# Fitting a nanobody to the helical face of a PH domain-containing protein

How does a binder cover a surface where oily and charged side chains lie side by side? Burying nonpolar groups is generally favorable, but a polar group that loses its water needs a new partner. A largely helical site on the PH domain-containing protein from Secundilactobacillus odoratitofui poses this problem.

Target sequence: MQSFDEELDQWLDAIMAVPKFASMTAGAQEQVEIIVTVSAQVLVIGYQKQPKEWTTVLLEDLFFNRFVPMLDVSEKREELFDLLPETLLTWFDVLEKNGQLNQADQLRAWVKQHVTQLTALYDPVADKFYAQLMSAMKTAGVNLTDTSAVSQFTKNYLEQHPDEGQALFTKKQ

Starting nanobody: QVQLVESGGGLVQAGGSLRLSCAASGFLFDILVMYWYRQAPGKEREWVAAILPVSDSTEYADSVKGRFTISRDNAKNTVYLQMNSLKPEDTAVYYCYVKLGGNYWGQGTQVTVSA

Computed backbone of the complex, before any changes:
Amino acid sequence: MQSFDEELDQWLDAIMAVPKFASMTAGAQEQVEIIVTVSAQVLVIGYQKQPKEWTTVLLEDLFFNRFVPMLDVSEKREELFDLLPETLLTWFDVLEKNGQLNQADQLRAWVKQHVTQLTALYDPVADKFYAQLMSAMKTAGVNLTDTSAVSQFTKNYLEQHPDEGQALFTKKQ
Amino acid sequence: QVQLVESGGGLVQAGGSLRLSCAASGFLFDILVMYWYRQAPGKEREWVAAILPVSDSTEYADSVKGRFTISRDNAKNTVYLQMNSLKPEDTAVYYCYVKLGGNYWGQGTQVTVSA
């Protein structure tokens, strides 16, 4: 059994032993598992950083640039992102109790400062817009390396779909 | 792959002006909705302004409306934030942001407005 897989299992077991997490539905516990698994894969395997090496700079890159692309389409659910801050805080508590974190106070403070931004990573309006635009360009045969053609297509698309352009603004704070 | 680099921050007196730039790397810049966010000390990151792809359609947070102007130069793959009538409350790290298959944030540029 690989050391990463064993350690991930131990972290998940400890998180799920916390009363609040133990009392969650099976569905919510599955979202917690996804959060920890994807985050640990990026931190430990991707960045090659053990928990003693984790910093707020790594958390910022992980969650704001890496986390969403690592999710399958079916995993991009509102409940997952709603659970993200509390899961991280509990995971960092577990790691600190195990003596595995050096910057536990700073990491928890970062999460508390970014609750709204972490939950706002759930963005189905933007995901839909870009998927529809890219699909429409593909159907029309637009050469994506031709920036003039891409610009012209996109301008016409927004003129014909003004409600989609306006909907992108409704995701503001 | 899109990369975002902010510049133009600094120290300015209340009532002053600054112009922020965000240089994007990527040949698909013209399809991107470009955003400015900011984060003041001890606060959550908050939205400031947005601009639609290739057009002049813009939106602003109420706290900056009439003082800040977002614009873009697609030939330079750059988005701008012109900040006028600056207040101490505008003191923050300013980030540009885009979503296209992922979430992309710049490193941020510090704006400090002294009384």

All structures and binding effects here are computed predictions, not laboratory findings. Each design is made from, and compared with, the best so far, called the working design. Target residues are labelled as such; all others belong to the nanobody, whose binding loops are CDR1, CDR2 and CDR3.

## CDR1 and CDR2 against the target's helices

What does P53→V + S57→D do in CDR2?

Result: The design ranks lower. P53 rests against target T154 and L158, while S57 only grazes target F169. The variant cannot be placed reliably, so its contacts are unknown. Proline's rigid ring may help shape the loop, but the pairing hides each substitution's share.

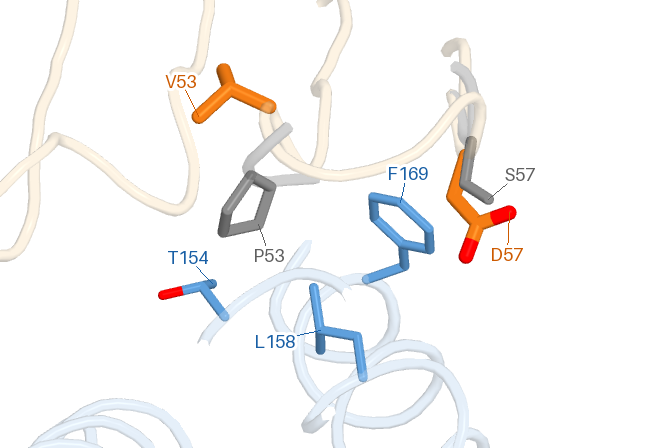
P53→V + S57→D overlaid on the working design's pose, with old side chains in gray, new ones in orange and target T154, L158 and F169 in blue. Only one of the repeated predictions is pictured each time, with dashes for its possible hydrogen bonds; the description keeps to bonds found in a majority of the models.

How does CDR1 respond to V33→P?

Result: The predicted effect is negative. V33 touches target L168, and its backbone forms a hydrogen bond with target Y130. No dependable pose emerges with proline, which lacks a backbone amide hydrogen and restricts the chain, and so may disturb that bond.

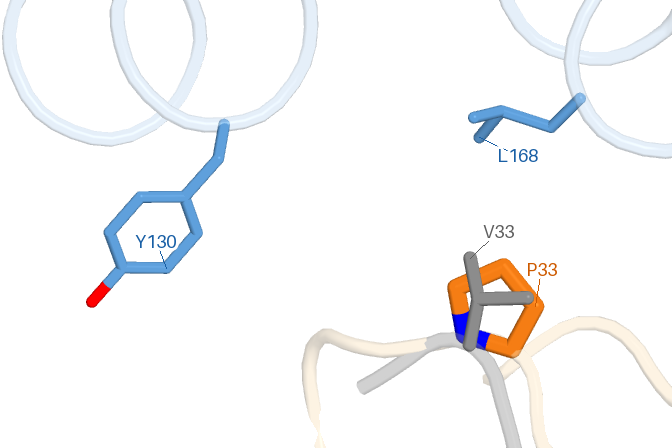
V33→P beside target Y130 and L168.

What about an aromatic ring in CDR2, with L52→F?

Result: This is a poorer predicted binder. L52 lies against target G165 and F169. The variant's placement is uncertain, but glycine lets a neighbor come close to the helix backbone, and a spot that fits leucine may be too tight for a rigid ring.

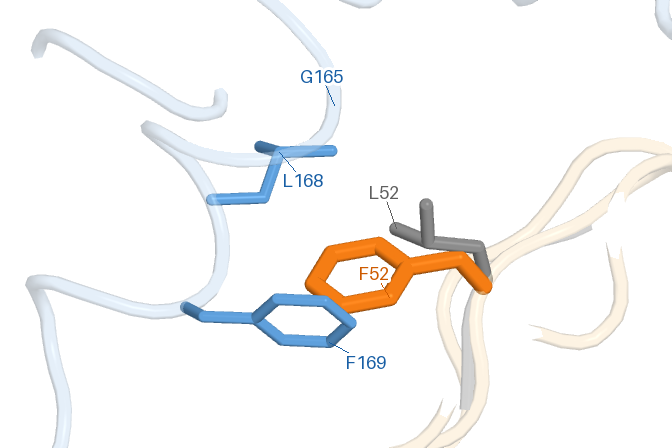
L52→F overlaid on the working design's pose, near target G165, L168 and F169.

What does S57→D do alone?

Result: It is predicted to impair binding. Serine makes only marginal contact with target F169, and the aspartate variant has no reliable pose. A charge may be costly at this edge, or the loop may change shape. The earlier paired loss therefore cannot be pinned on P53→V.

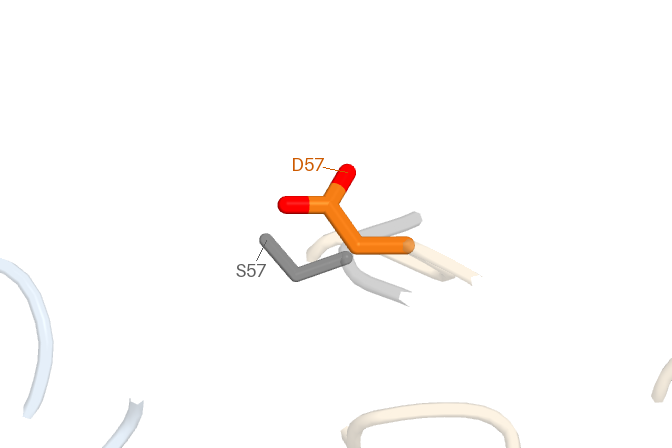
S57→D, with no target residue close enough to be drawn.

How does I31→Y fare in CDR1?

Result: It ranks lower. I31 nestles against target L133 and T154. Tyrosine's contacts cannot be assigned with confidence, though its longer ring and polar tip may not fit the same space.

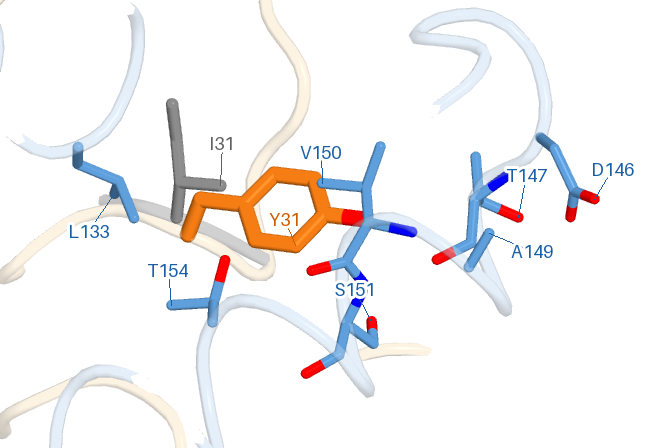
I31→Y overlaid on the working design's pose, with target residues including L133, V150 and T154.

What happens next door with D30→Q?

Result: The substitution is predicted to improve binding, and this becomes the working design. D30 touches and hydrogen-bonds to target S151. The longer, neutral glutamine gives up the bond but lies against both target T147 and S151.

Elsewhere, I31 gains contact with target Y130, V33 with target F129, and framework W47 with target Q173. V54 loses touch with target S151 and T154, and K99 loses its backbone hydrogen bond to target Y130. The benefit may come from this wider resettling as much as from glutamine itself.

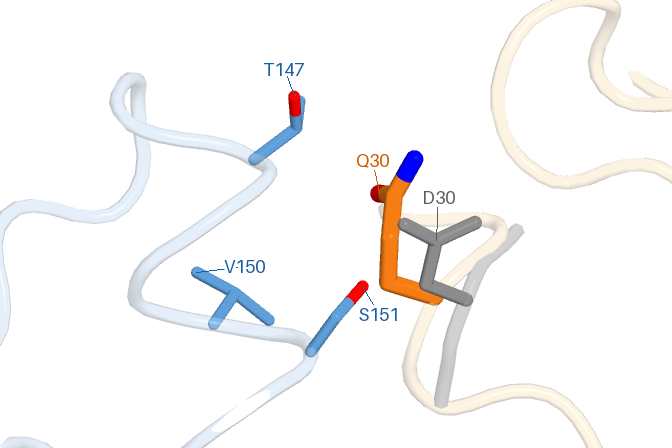
D30→Q beside target T147, V150 and S151.

## The rim and center of the interface

What follows from L28→I + S57→Y, in CDR1 and CDR2?

Result: The pair is predicted to destabilize the complex. Isoleucine keeps leucine's contact with target L144, tyrosine settles against target F169, and N103 gains contact with target F64. However, Y35 loses its hydrogen bond to the backbone of target L168, and K99 loses its salt bridge with target D127. These polar losses may outweigh the added packing.

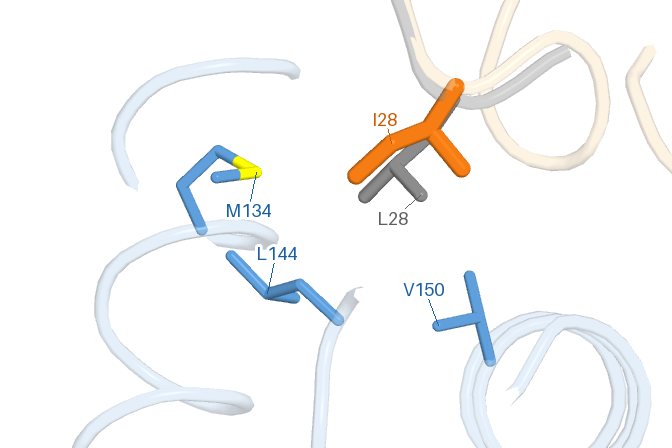
L28→I near target M134, L144 and V150.

How does Q30→H + K99→L, spanning CDR1 and CDR3, compare?

Result: It is a far poorer predicted binder. Q30 meets target T147 and S151, while K99 lies along target D123 and A126 and pairs with target D127. The variant has no trustworthy pose. Leucine cannot form a salt bridge, which is a plausible cause, although histidine may contribute.

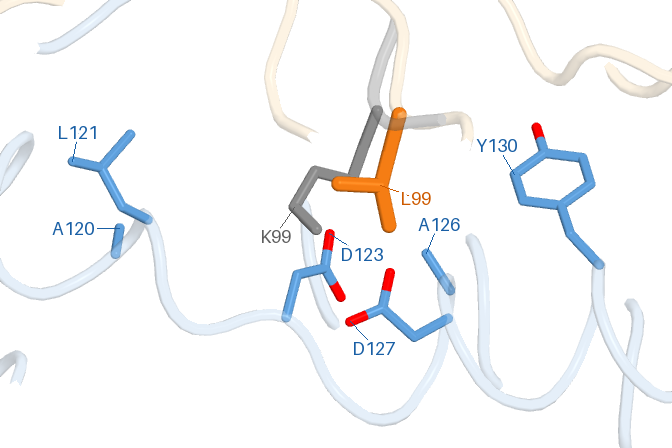
K99→L with target residues including D123, A126 and D127.

What do smaller side chains do in CDR1 and CDR2, with Y35→N + L52→S?

Result: The design ranks far lower. In the working design, Y35 bonds to the backbone of target L168, and L52 covers target G165, L168 and F169. The new contacts are unresolved, but asparagine may fall short of that backbone, and serine offers little nonpolar surface.

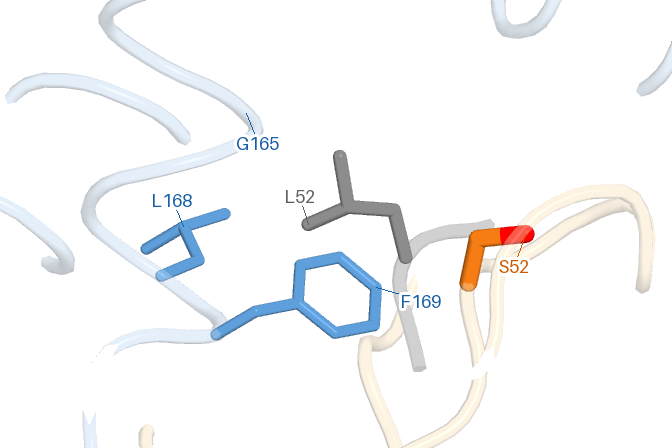
L52→S facing target G165, L168 and F169.

And larger side chains in the same loops, with L32→F + A50→V?

Result: The predicted effect is strongly negative. L32 only brushes target Y130, and A50 sits against target F169. With no reliable placement for the variant, the contacts neither explain the loss nor show which substitution causes it.

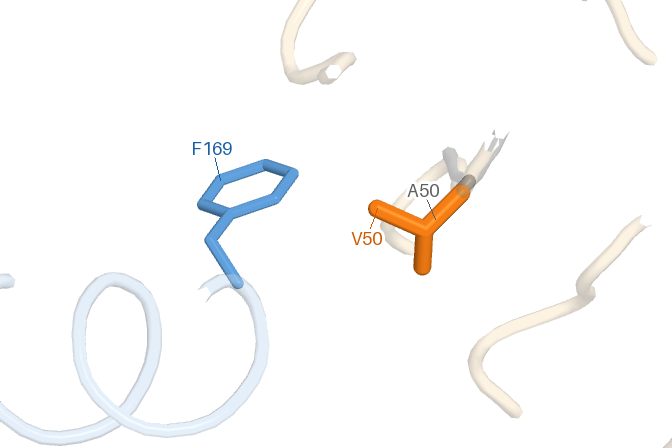
A50→V beside target F169.

How does CDR3 take K99→S + L100→T?

Result: The pair is predicted to impair binding. Serine loses the salt bridge to target D127 and merely skims target D123, A126, Y130 and K172. Threonine keeps leucine's contact with target Y130. L32 now meets that ring too, while V33 leaves target F129. The missing charge pair is again a likely cause, though it is not isolated.

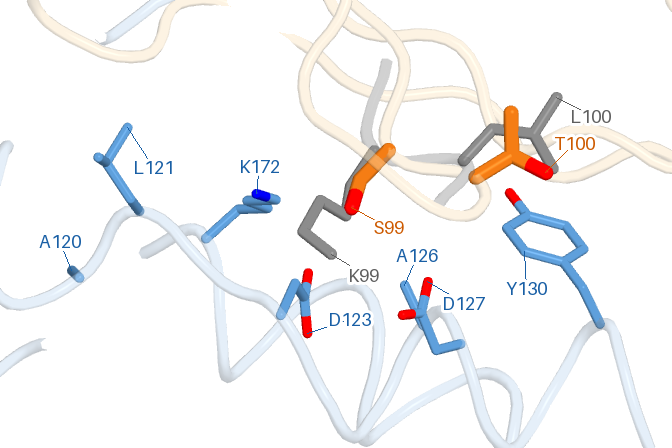
K99→S + L100→T with target residues including D123, D127 and Y130.

What does I31→F, a ring without tyrosine's hydroxyl, do in CDR1?

Result: It ranks far lower. I31 sits against target Y130 and L133 in the working design, and the variant cannot be positioned confidently. Since both aromatic replacements lose ground, size or shape is a likelier problem than the hydroxyl.

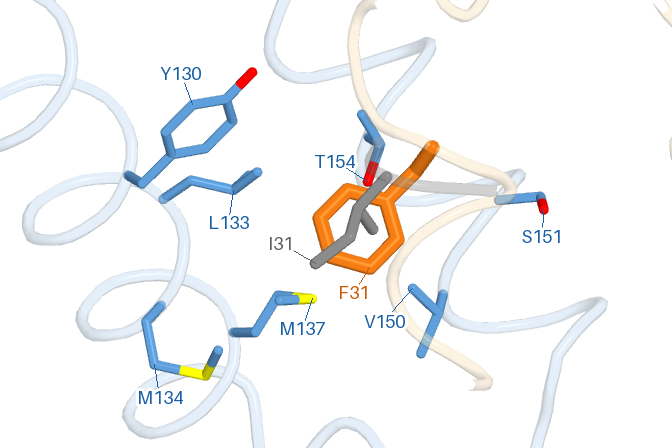
I31→F among target residues including Y130, L133 and M137.

## CDR3 and the patch around target F169

What comes of N103→W in CDR3?

Result: Predicted binding is about unchanged. Asparagine touches target L121, whereas tryptophan spreads across target F64, Q117, A120 and L121. There appears to be room here, but wider contact brings no clear benefit, and the working design keeps N103.

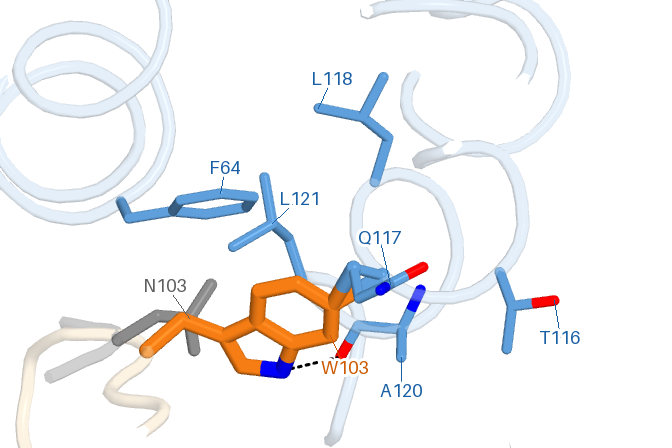
N103→W with target residues including F64, Q117, A120 and L121.

What does removing a CDR2 charge with E59→M do?

Result: The design ranks about the same, so E59 stays. Both side chains lean on target F169, and W47 loses its contact with target Q173. The charge at this position seems to matter little.

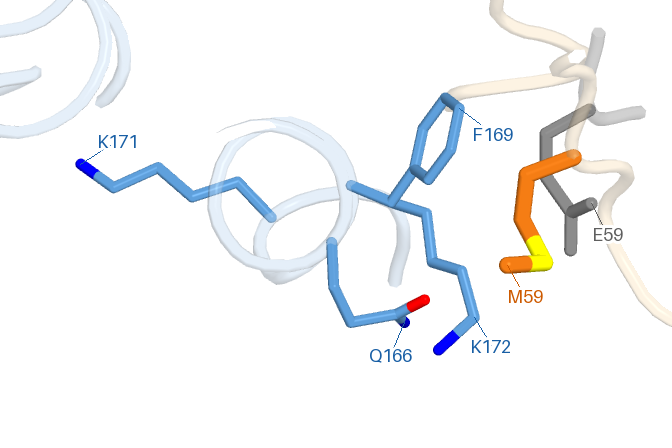
E59→M near target Q166, F169, K171 and K172.

How does L100→Y fare in CDR3?

Result: This is a better predicted binder and becomes the working design. Leucine and tyrosine both lie against target Y130, so the contacts alone do not explain the gain. One aromatic ring may simply fit more favorably against another.

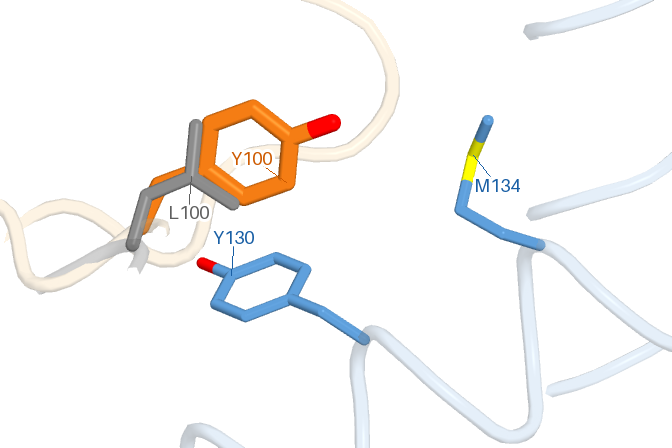
L100→Y beside target Y130 and M134.

What does A50→I + K99→R do across CDR2 and CDR3?

Result: The pair is predicted to stabilize the complex, and both substitutions enter the working design. Where alanine reaches only target F169, isoleucine also meets target L168 and K172. Arginine keeps lysine's packing and its salt bridge to target D127, and adds hydrogen bonds to the backbone of target A120 and L121, as its broad, donor-rich tip allows.

Meanwhile, V33 trades packing against target L168 for target Y130, and Y35 loses its bond to the backbone of target L168. Either substitution could supply the gain. Position 50 evidently can hold more than alanine, so valine's size alone is an unlikely explanation for the earlier loss.

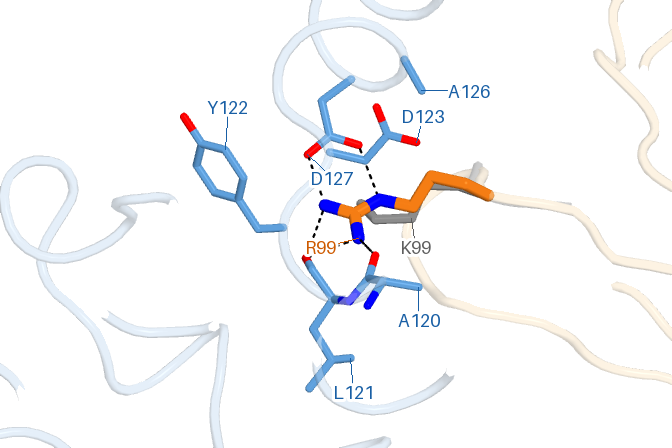
K99→R with target residues including A120, L121 and D127.

What happens when CDR2 takes on a charge through I50→E?

Result: The predicted effect is strongly negative. Glutamate keeps contact with target F169 but leaves target L168 and K172, instead touching target T170 and hydrogen-bonding to its side chain and backbone. The pose shifts: V33 moves from target F129 and Y130 to target L168, and framework R45 loses its backbone bond to target T116. The new bonds probably cannot repay the cost of placing a charge in a nonpolar patch.

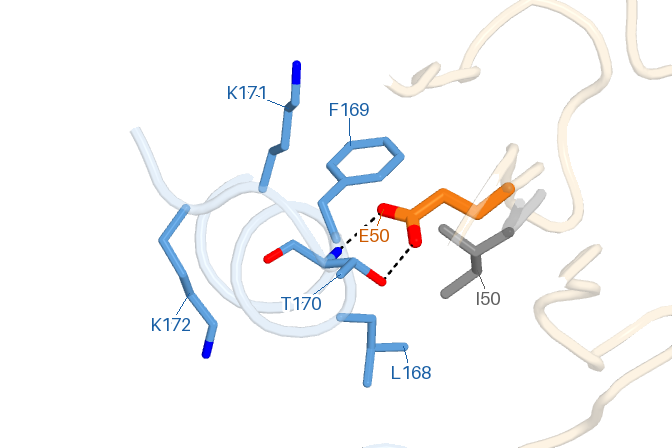
I50→E with target residues including L168, F169, T170 and K172.

And when CDR3 takes on a charge through N103→K?

Result: The design ranks far lower. Both residues touch target L121, but lysine replaces asparagine's hydrogen bond to the backbone of target A120 with one to the backbone of target L121. R45 loses its packing and backbone bond with target T116, and I50 loses target K172. The long, charged side chain may unsettle the interface well beyond its own position.

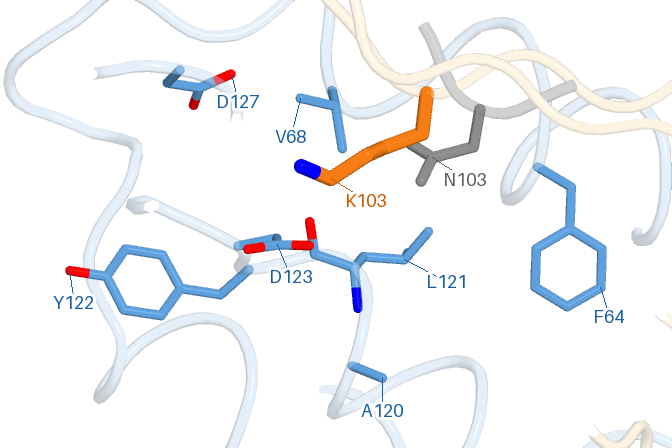
N103→K with target residues including A120, L121 and D123.

## The whole interface

The best design carries D30→Q + A50→I + K99→R + L100→Y. It is a far better predicted binder than the starting nanobody, and its interface is modelled with moderate confidence.

Final sequence: QVQLVESGGGLVQAGGSLRLSCAASGFLFQILVMYWYRQAPGKEREWVAIILPVSDSTEYADSVKGRFTISRDNAKNTVYLQMNSLKPEDTAVYYCYVRYGGNYWGQGTQVTVSA

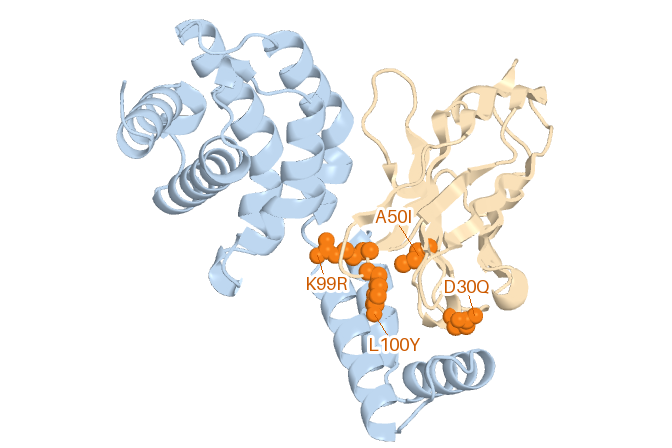
The final complex, with the target in pale blue, the nanobody in pale orange and side chains that differ from the start as orange spheres.

What does this target want from a binder? In CDR3, the predictions favor a long, positive side chain at 99 to pair with target D127, and tyrosine at 100 against target Y130. In CDR1, they favor glutamine at 30 beside target T147 and S151, aliphatic isoleucine at 31, and valine at 33 with its backbone bonded to target Y130. In CDR2, they favor medium-sized nonpolar side chains at 50 and 52 over target L168 and F169, although the gain from I50 and R99 is seen only as a pair.

The predictions argue against aromatic rings at 31 and 52, proline at 33, negative charge at 50 and 57, and lysine at 103. Methionine at 59 and tryptophan at 103 are tolerated without benefit. Overall, they favor snug nonpolar packing alongside a preserved salt bridge, rather than added contact for its own sake.